# A nanobody against a helix of Cas2

Let us begin with a tryptophan. It sits on a helix of Cas2, the CRISPR-associated endoribonuclease from Ferroacidibacillus organovorans, with an arginine right beside it. That stretch was the site for our binder, a nanobody. Every structure and binding effect you will meet here was computed, and none was measured.

Here is the target: MAIGRSFYLICYDIRDQKRWRKCHKLLKSYGAPLQYSIFQCHLSKTTMSKLRWELSVIFAEEDSLLIAPIHDADVNRIVQWNVKNIIEKKEDRFKLF

And here is the starting nanobody: EVQLLESGGGLVQPGGSLRLSCAASGRTSSIHYMAWFRQAPGKERELVSEIFRVGMIAYADSVKGRFTISRDNSKNTLYLQMNSLKPEDTAVYYCNAKTLEDGDVDDYWGQGTLVTVSS

The predicted pose of the binder on its target:
Amino acid sequence: MAIGRSFYLICYDIRDQKRWRKCHKLLKSYGAPLQYSIFQCHLSKTTMSKLRWELSVIFAEEDSLLIAPIHDADVNRIVQWNVKNIIEKKEDRFKLF
Amino acid sequence: EVQLLESGGGLVQPGGSLRLSCAASGRTSSIHYMAWFRQAPGKERELVSEIFRVGMIAYADSVKGRFTISRDNSKNTLYLQMNSLKPEDTAVYYCNAKTLEDGDVDDYWGQGTLVTVSS
């Protein structure tokens, strides 16, 4: 069975500015920001496990986290308007013609 | 140091339920992470579910909706409620704990408890 990479949306609500900055910096090493506290990442399950550990070290109990896997078949169905870093599969984007 | 003792394994028919327990003792205040892993014959050990000190929980896709991880901090005990068991859940189930102190991470494993799902 192939161990592939999946797209993830990572959304966080962190109540402390120092922890927020640490989380933001960490996530920039894994993916690209979409909104103030939302990142896209394209990661293997193993790398996502490493990221969950690293996030758990930063977070406090009052913080919240959403990690949403996106199936490849659904990536190009995402409605996007005015986003910094568009979520897409490269092949589908260049196949418009 | 941390010692982990699993219990609750056994033989159950497909569709049945079991509840695993993992009692932690020793320096339990440094535990940052606990998890259940399983290993079926001829396969690599795989993550089943994990829970972090801050309460973050994750499940393997194959068990989501059927298994529930929980903990009782007053008893330093981790649980795994396994419902709707299938033959492919047959494995030795291991309790894992990771401690975090001053950036140092240490890994501890229990001896395992066997779960057999067959008719």

Residues are numbered straight along each chain, with no antibody numbering scheme. The tryptophan is the target's W53, and the arginine is its R52. A script chose the mutations, all in the binder, and each design was built on and compared with the current lead, meaning the best design so far.

## The loops around the target's helix

When H32N was applied in CDR1, binding was predicted to weaken. The histidine had rested against the target's W53 and V57 and made a hydrogen bond to its S56. Asparagine kept only W53, probably because the smaller amide could not span the same stretch of helix. The starting design remained the current lead.

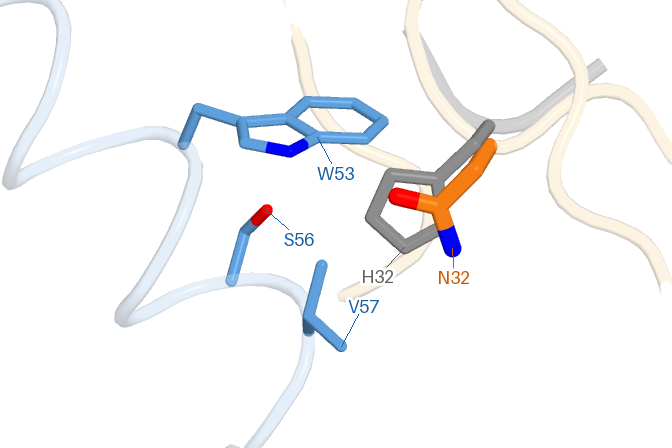
H32N beside the target's W53, S56 and V57, with the old side chain in gray, the new one in orange and target residues in blue. In every panel, a dashed line is a polar contact in that particular model; some don't hold up in repeat predictions, and the text doesn't count them.

With A58G in CDR2 and L100R in CDR3 installed, the nanobody came out a far inferior binder in the prediction. The alanine had touched the target's R52 and the leucine its V57, but now no reliable bound arrangement emerged. Removing a methyl group or bringing a charge to a hydrophobic spot could each have hurt. The pair was dropped.

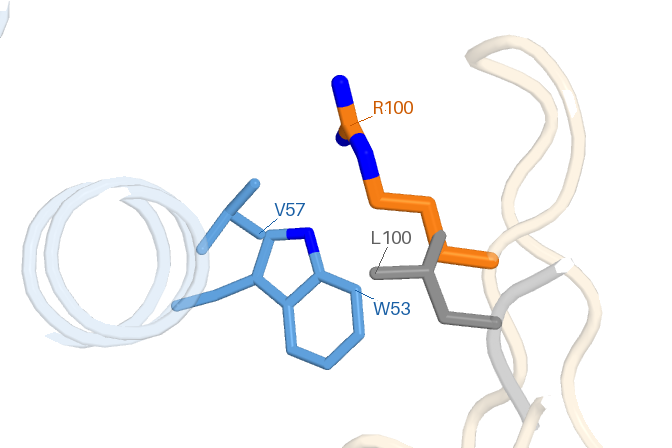
L100R with the target's W53 and V57.

Next came Y33L in CDR1, and the computed verdict was destabilizing for binding. Both side chains lay against the target's W53, so the contacts alone did not explain the loss. A flat aromatic ring may simply fit an indole better than a branched leucine does. Tyrosine stayed.

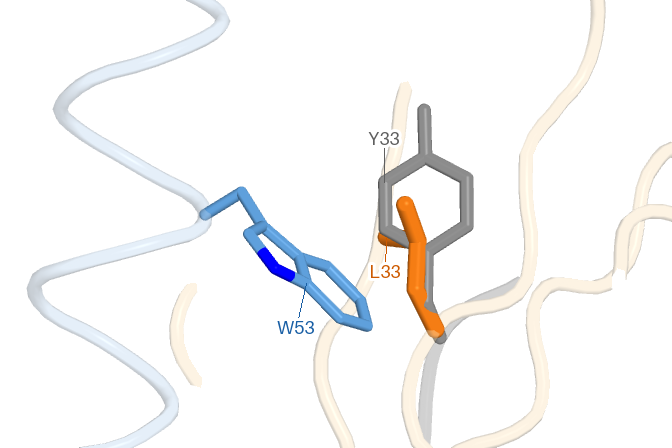
Y33L next to the target's W53.

For V54E in CDR2 with V105T in CDR3, the call was that predicted binding went far down. V54 had only grazed the target's S56, F59 and E61, while V105 had leaned on its W53. The new design could not be placed with confidence. A glutamate near E61 might be repelled, and threonine made a nonpolar contact more polar, but we could not separate the two. Neither was kept.

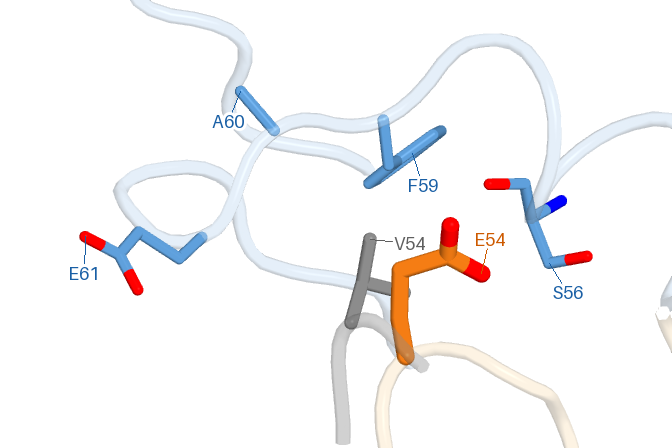
V54E near the target's S56, F59, A60 and E61.

## CDR2 and the target's R52

Through A58F the binder was modified in CDR2, and its predicted affinity rose. The partner was still the target's R52. Remember that arginine offers a long hydrocarbon stem and a flat charged tip, and phenylalanine presumably covered more of it than alanine could. This became the current lead.

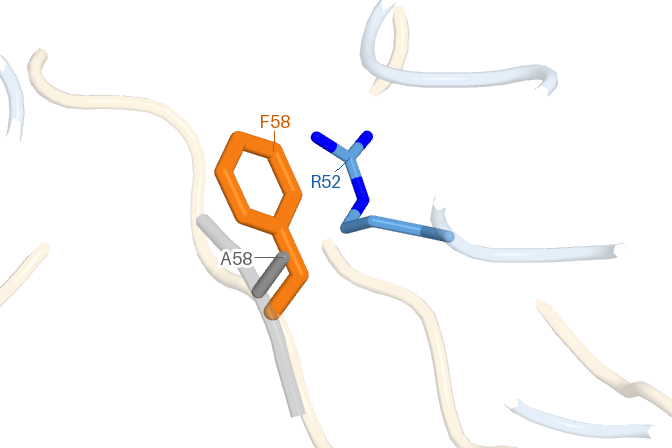
A58F beside the target's R52.

When F52W was applied, also in CDR2, modelled binding strengthened. Phenylalanine had met the target's R52, W53 and S56. Tryptophan gave up W53, held R52 and S56, and reached L55, F59 and L65, so the larger ring apparently found a hydrophobic patch. Nearby, the binder's V54 picked up the target's A60, and the binder's M56 let go of S56. The current lead now carried A58F and F52W.

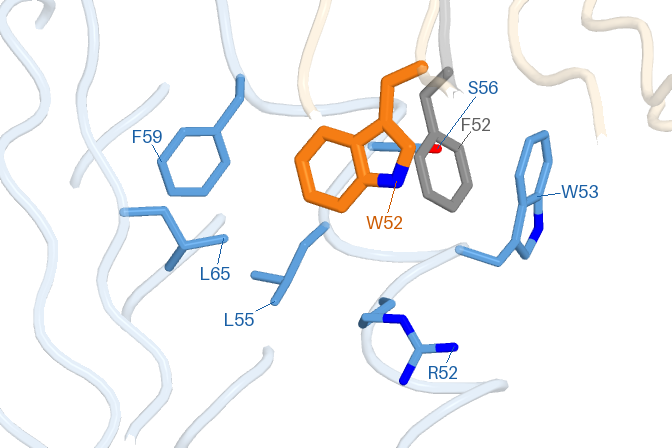
F52W among the target's R52, W53, L55, S56, F59 and L65.

## Across the three loops

With T99Y installed in CDR3, we had a roughly equivalent binder by prediction. Neither threonine nor tyrosine made lasting contact with the target, so the added ring seemed to have nothing to work with. The current lead kept its threonine.

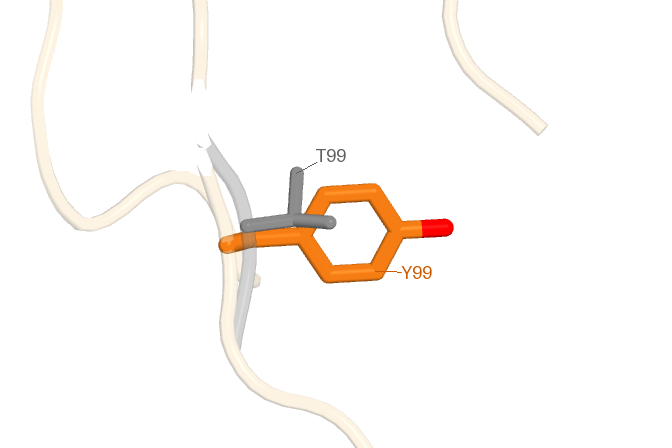
T99Y, with no target residue close enough to be drawn.

Then came F58L in CDR2, and the computed verdict was about neutral. Leucine lay along the target's R52 as phenylalanine had, and the binder's H32 regained a contact with the target's V57 that had lapsed in the current lead. This suggested that hydrophobic bulk mattered more at position 58 than aromaticity. F58 stayed.

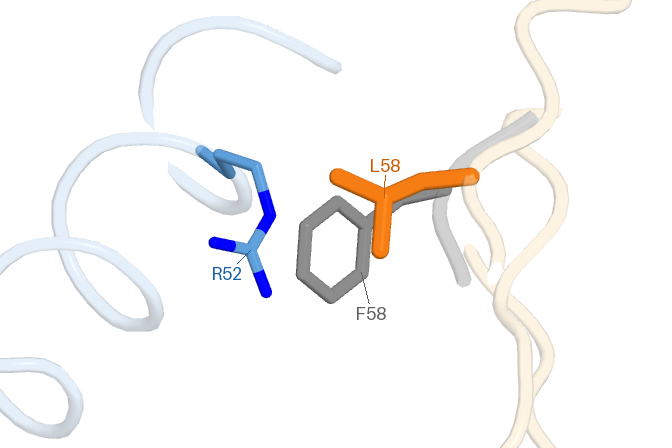
F58L beside the target's R52.

The call for H32N together with W52F was that predicted binding went sharply down. Position 32 touched the target's W53 either way. Phenylalanine returned to W53 and surrendered L55, F59 and L65. The binder's V54 traded the target's A60 for S56, and its M56 picked up S56 and L65. Histidine and tryptophan had each been favored in a single comparison, so both losses probably contributed. The current lead stood.

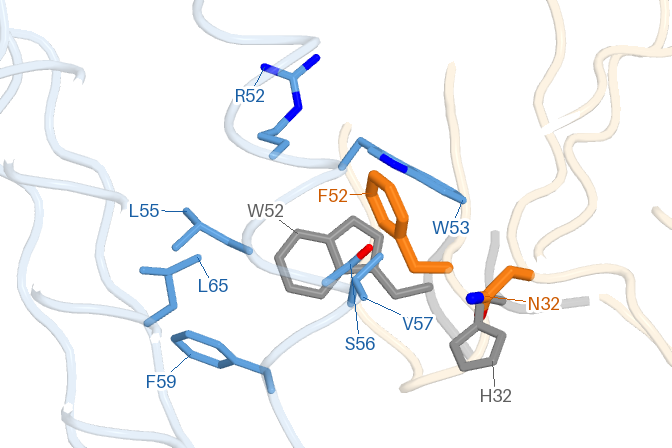
W52F and H32N with the target's R52, W53, L55, S56, V57, F59 and L65.

It was through L100M and V105P that CDR3 changed next, and predicted affinity rose. Leucine had touched only the target's V57, whereas the flexible methionine reached both V57 and W53. Proline merely brushed W53, where valine had packed, and the binder's H32 again met V57. Methionine's reach may have helped, or proline may have steadied the loop, but neither was tried alone. Both went into the current lead.

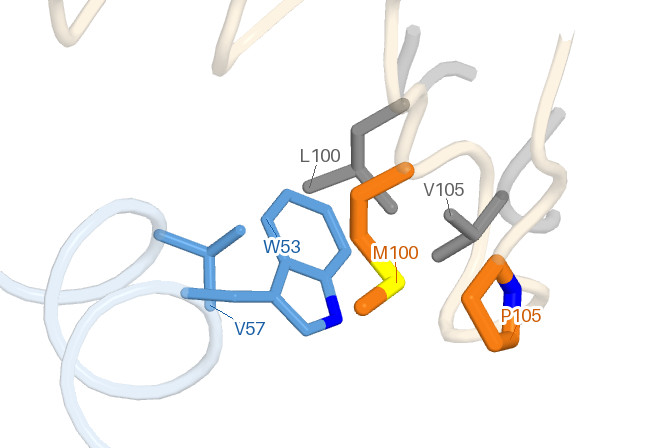
L100M and V105P by the target's W53 and V57.

When V54I was applied in CDR2, binding was expected to persist about unchanged. Valine by now sat against the target's loop residues F59, A60 and E61, and isoleucine met the same ones. The extra carbon apparently added little, and valine was retained.

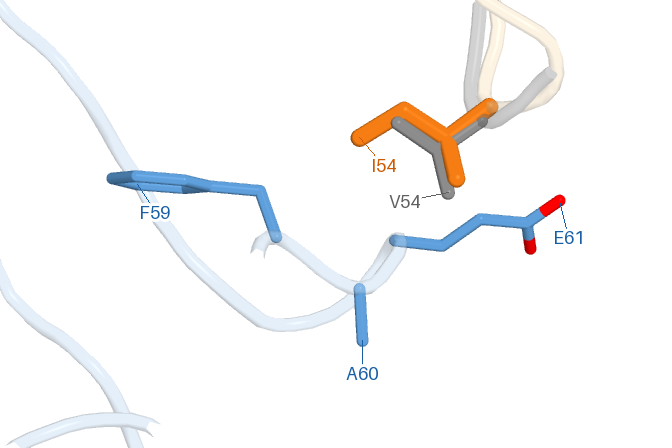
V54I against the target's F59, A60 and E61.

## The surface facing R52 and W53

With W52G and F58V installed in CDR2, the model gave a far inferior binder, with no dependable position on the target. W52 had spanned the target's R52, L55, S56, F59 and L65, and F58 had covered R52. Shrinking both probably stripped away much of the hydrophobic surface, although we could not divide the blame. Both rings stayed.

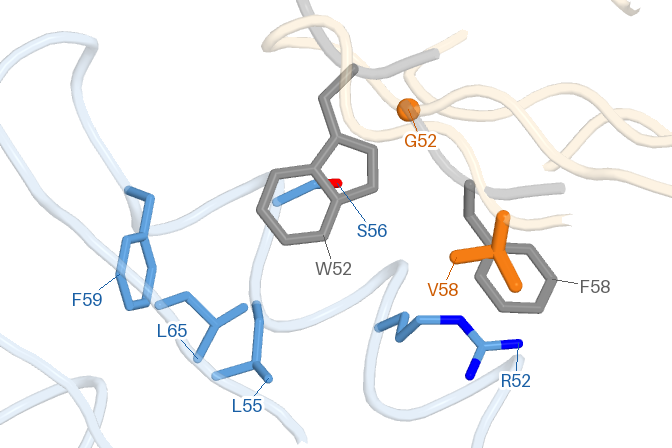
W52G and F58V with the target's R52, L55, S56, F59 and L65.

Now take E50P, at the base of CDR2, where the computed verdict was strongly destabilizing for binding. Glutamate had packed against the target's R52 and formed a salt bridge with it, and the mutant yielded no convincing complex. Proline removed the charge, but it also suits a strand poorly, so the loss may have involved the backbone too. E50 was kept.

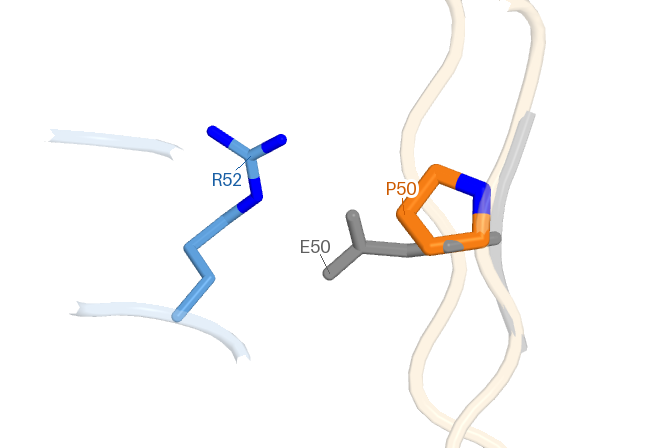
E50P near the target's R52, with the variant laid onto the earlier design's pose.

For F58D in CDR2 with K98I in CDR3, the call was far down for predicted binding. F58 had lain on the target's R52 and K98 on its W53, and now the placement was uncertain. You might expect aspartate to suit an arginine, but it sacrificed hydrophobic cover, while isoleucine lacked lysine's reach and charge. Either could have been responsible, and the pair was discarded.

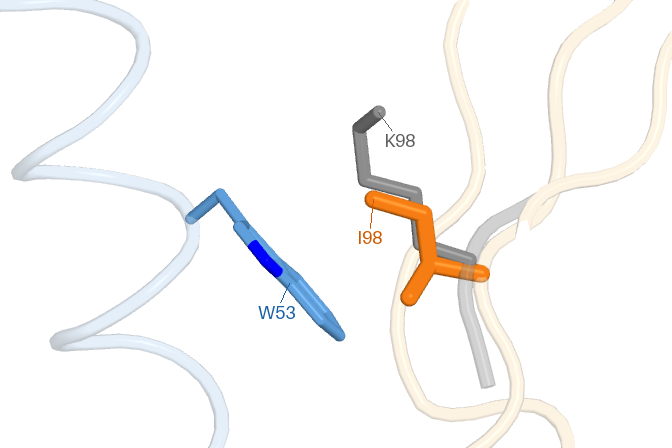
K98I near the target's W53, with the variant laid onto the earlier design's pose.

Through W52F and F58G the binder changed again in CDR2, and predicted affinity fell steeply. No trustworthy bound model remained. Phenylalanine at position 52 had previously missed the target's L55, F59 and L65, and glycine left no side chain to cover its R52. That fitted the earlier preference for bulk at both positions, and the current lead was unchanged.

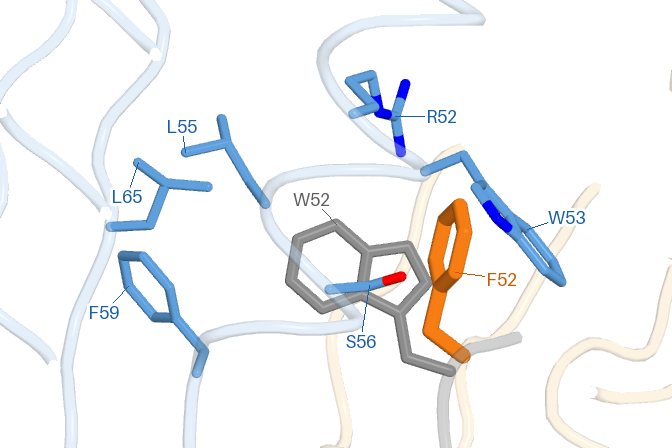
W52F among the target's R52, W53, L55, S56, F59 and L65.

When F58W was applied, predicted binding held about steady. Tryptophan rested on the target's R52 just as phenylalanine had. With leucine also comparable, the benefit of size appeared to level off, and F58 remained.

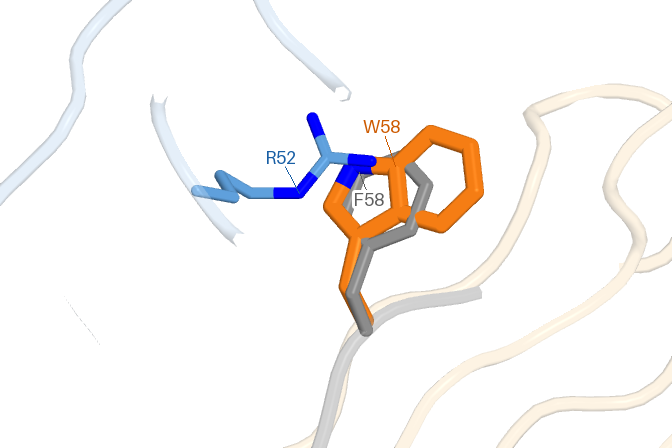
F58W beside the target's R52.

## The interface as a whole

The best design carried F52W, A58F, L100M and V105P. It was predicted to bind far better than the starting nanobody, with a confidently modelled interface.

Here is its sequence: EVQLLESGGGLVQPGGSLRLSCAASGRTSSIHYMAWFRQAPGKERELVSEIWRVGMIFYADSVKGRFTISRDNSKNTLYLQMNSLKPEDTAVYYCNAKTMEDGDPDDYWGQGTLVTVSS

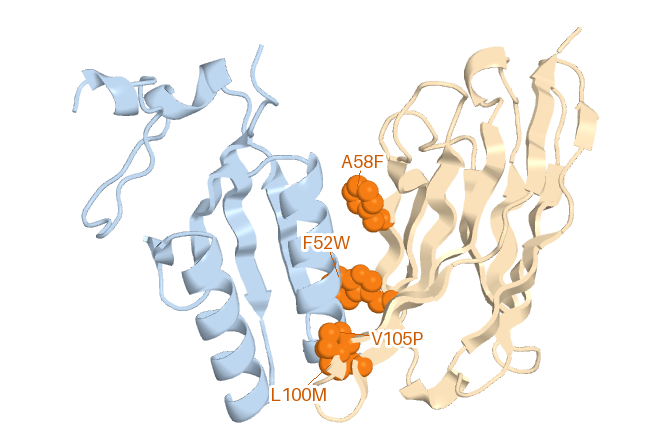
The whole final complex, with the target in pale blue, the binder in pale orange and the side chains that differ from the start as orange spheres.

So what did this target want? Around its R52, the predictions favored glutamate at binder position 50 for the salt bridge and a sizeable hydrophobic residue at 58, where phenylalanine, leucine and tryptophan served about equally. At binder position 52 they favored tryptophan, reaching the target's L55, F59 and L65. Valine or isoleucine at 54 suited the adjoining target loop.

Around the target's W53 and V57, they favored the binder's H32 and Y33, along with M100 and P105 as a pair. K98 also lay on W53, though it was never changed alone.

The predictions argued against shrinking the rings at binder positions 32, 33 and 52, and against proline at 50. More tentatively, since the evidence came from paired mutations, they argued against glycine or aspartate at 58 and new charges at 54 or 100. Extra bulk at 99, out of the target's reach, brought no predicted gain.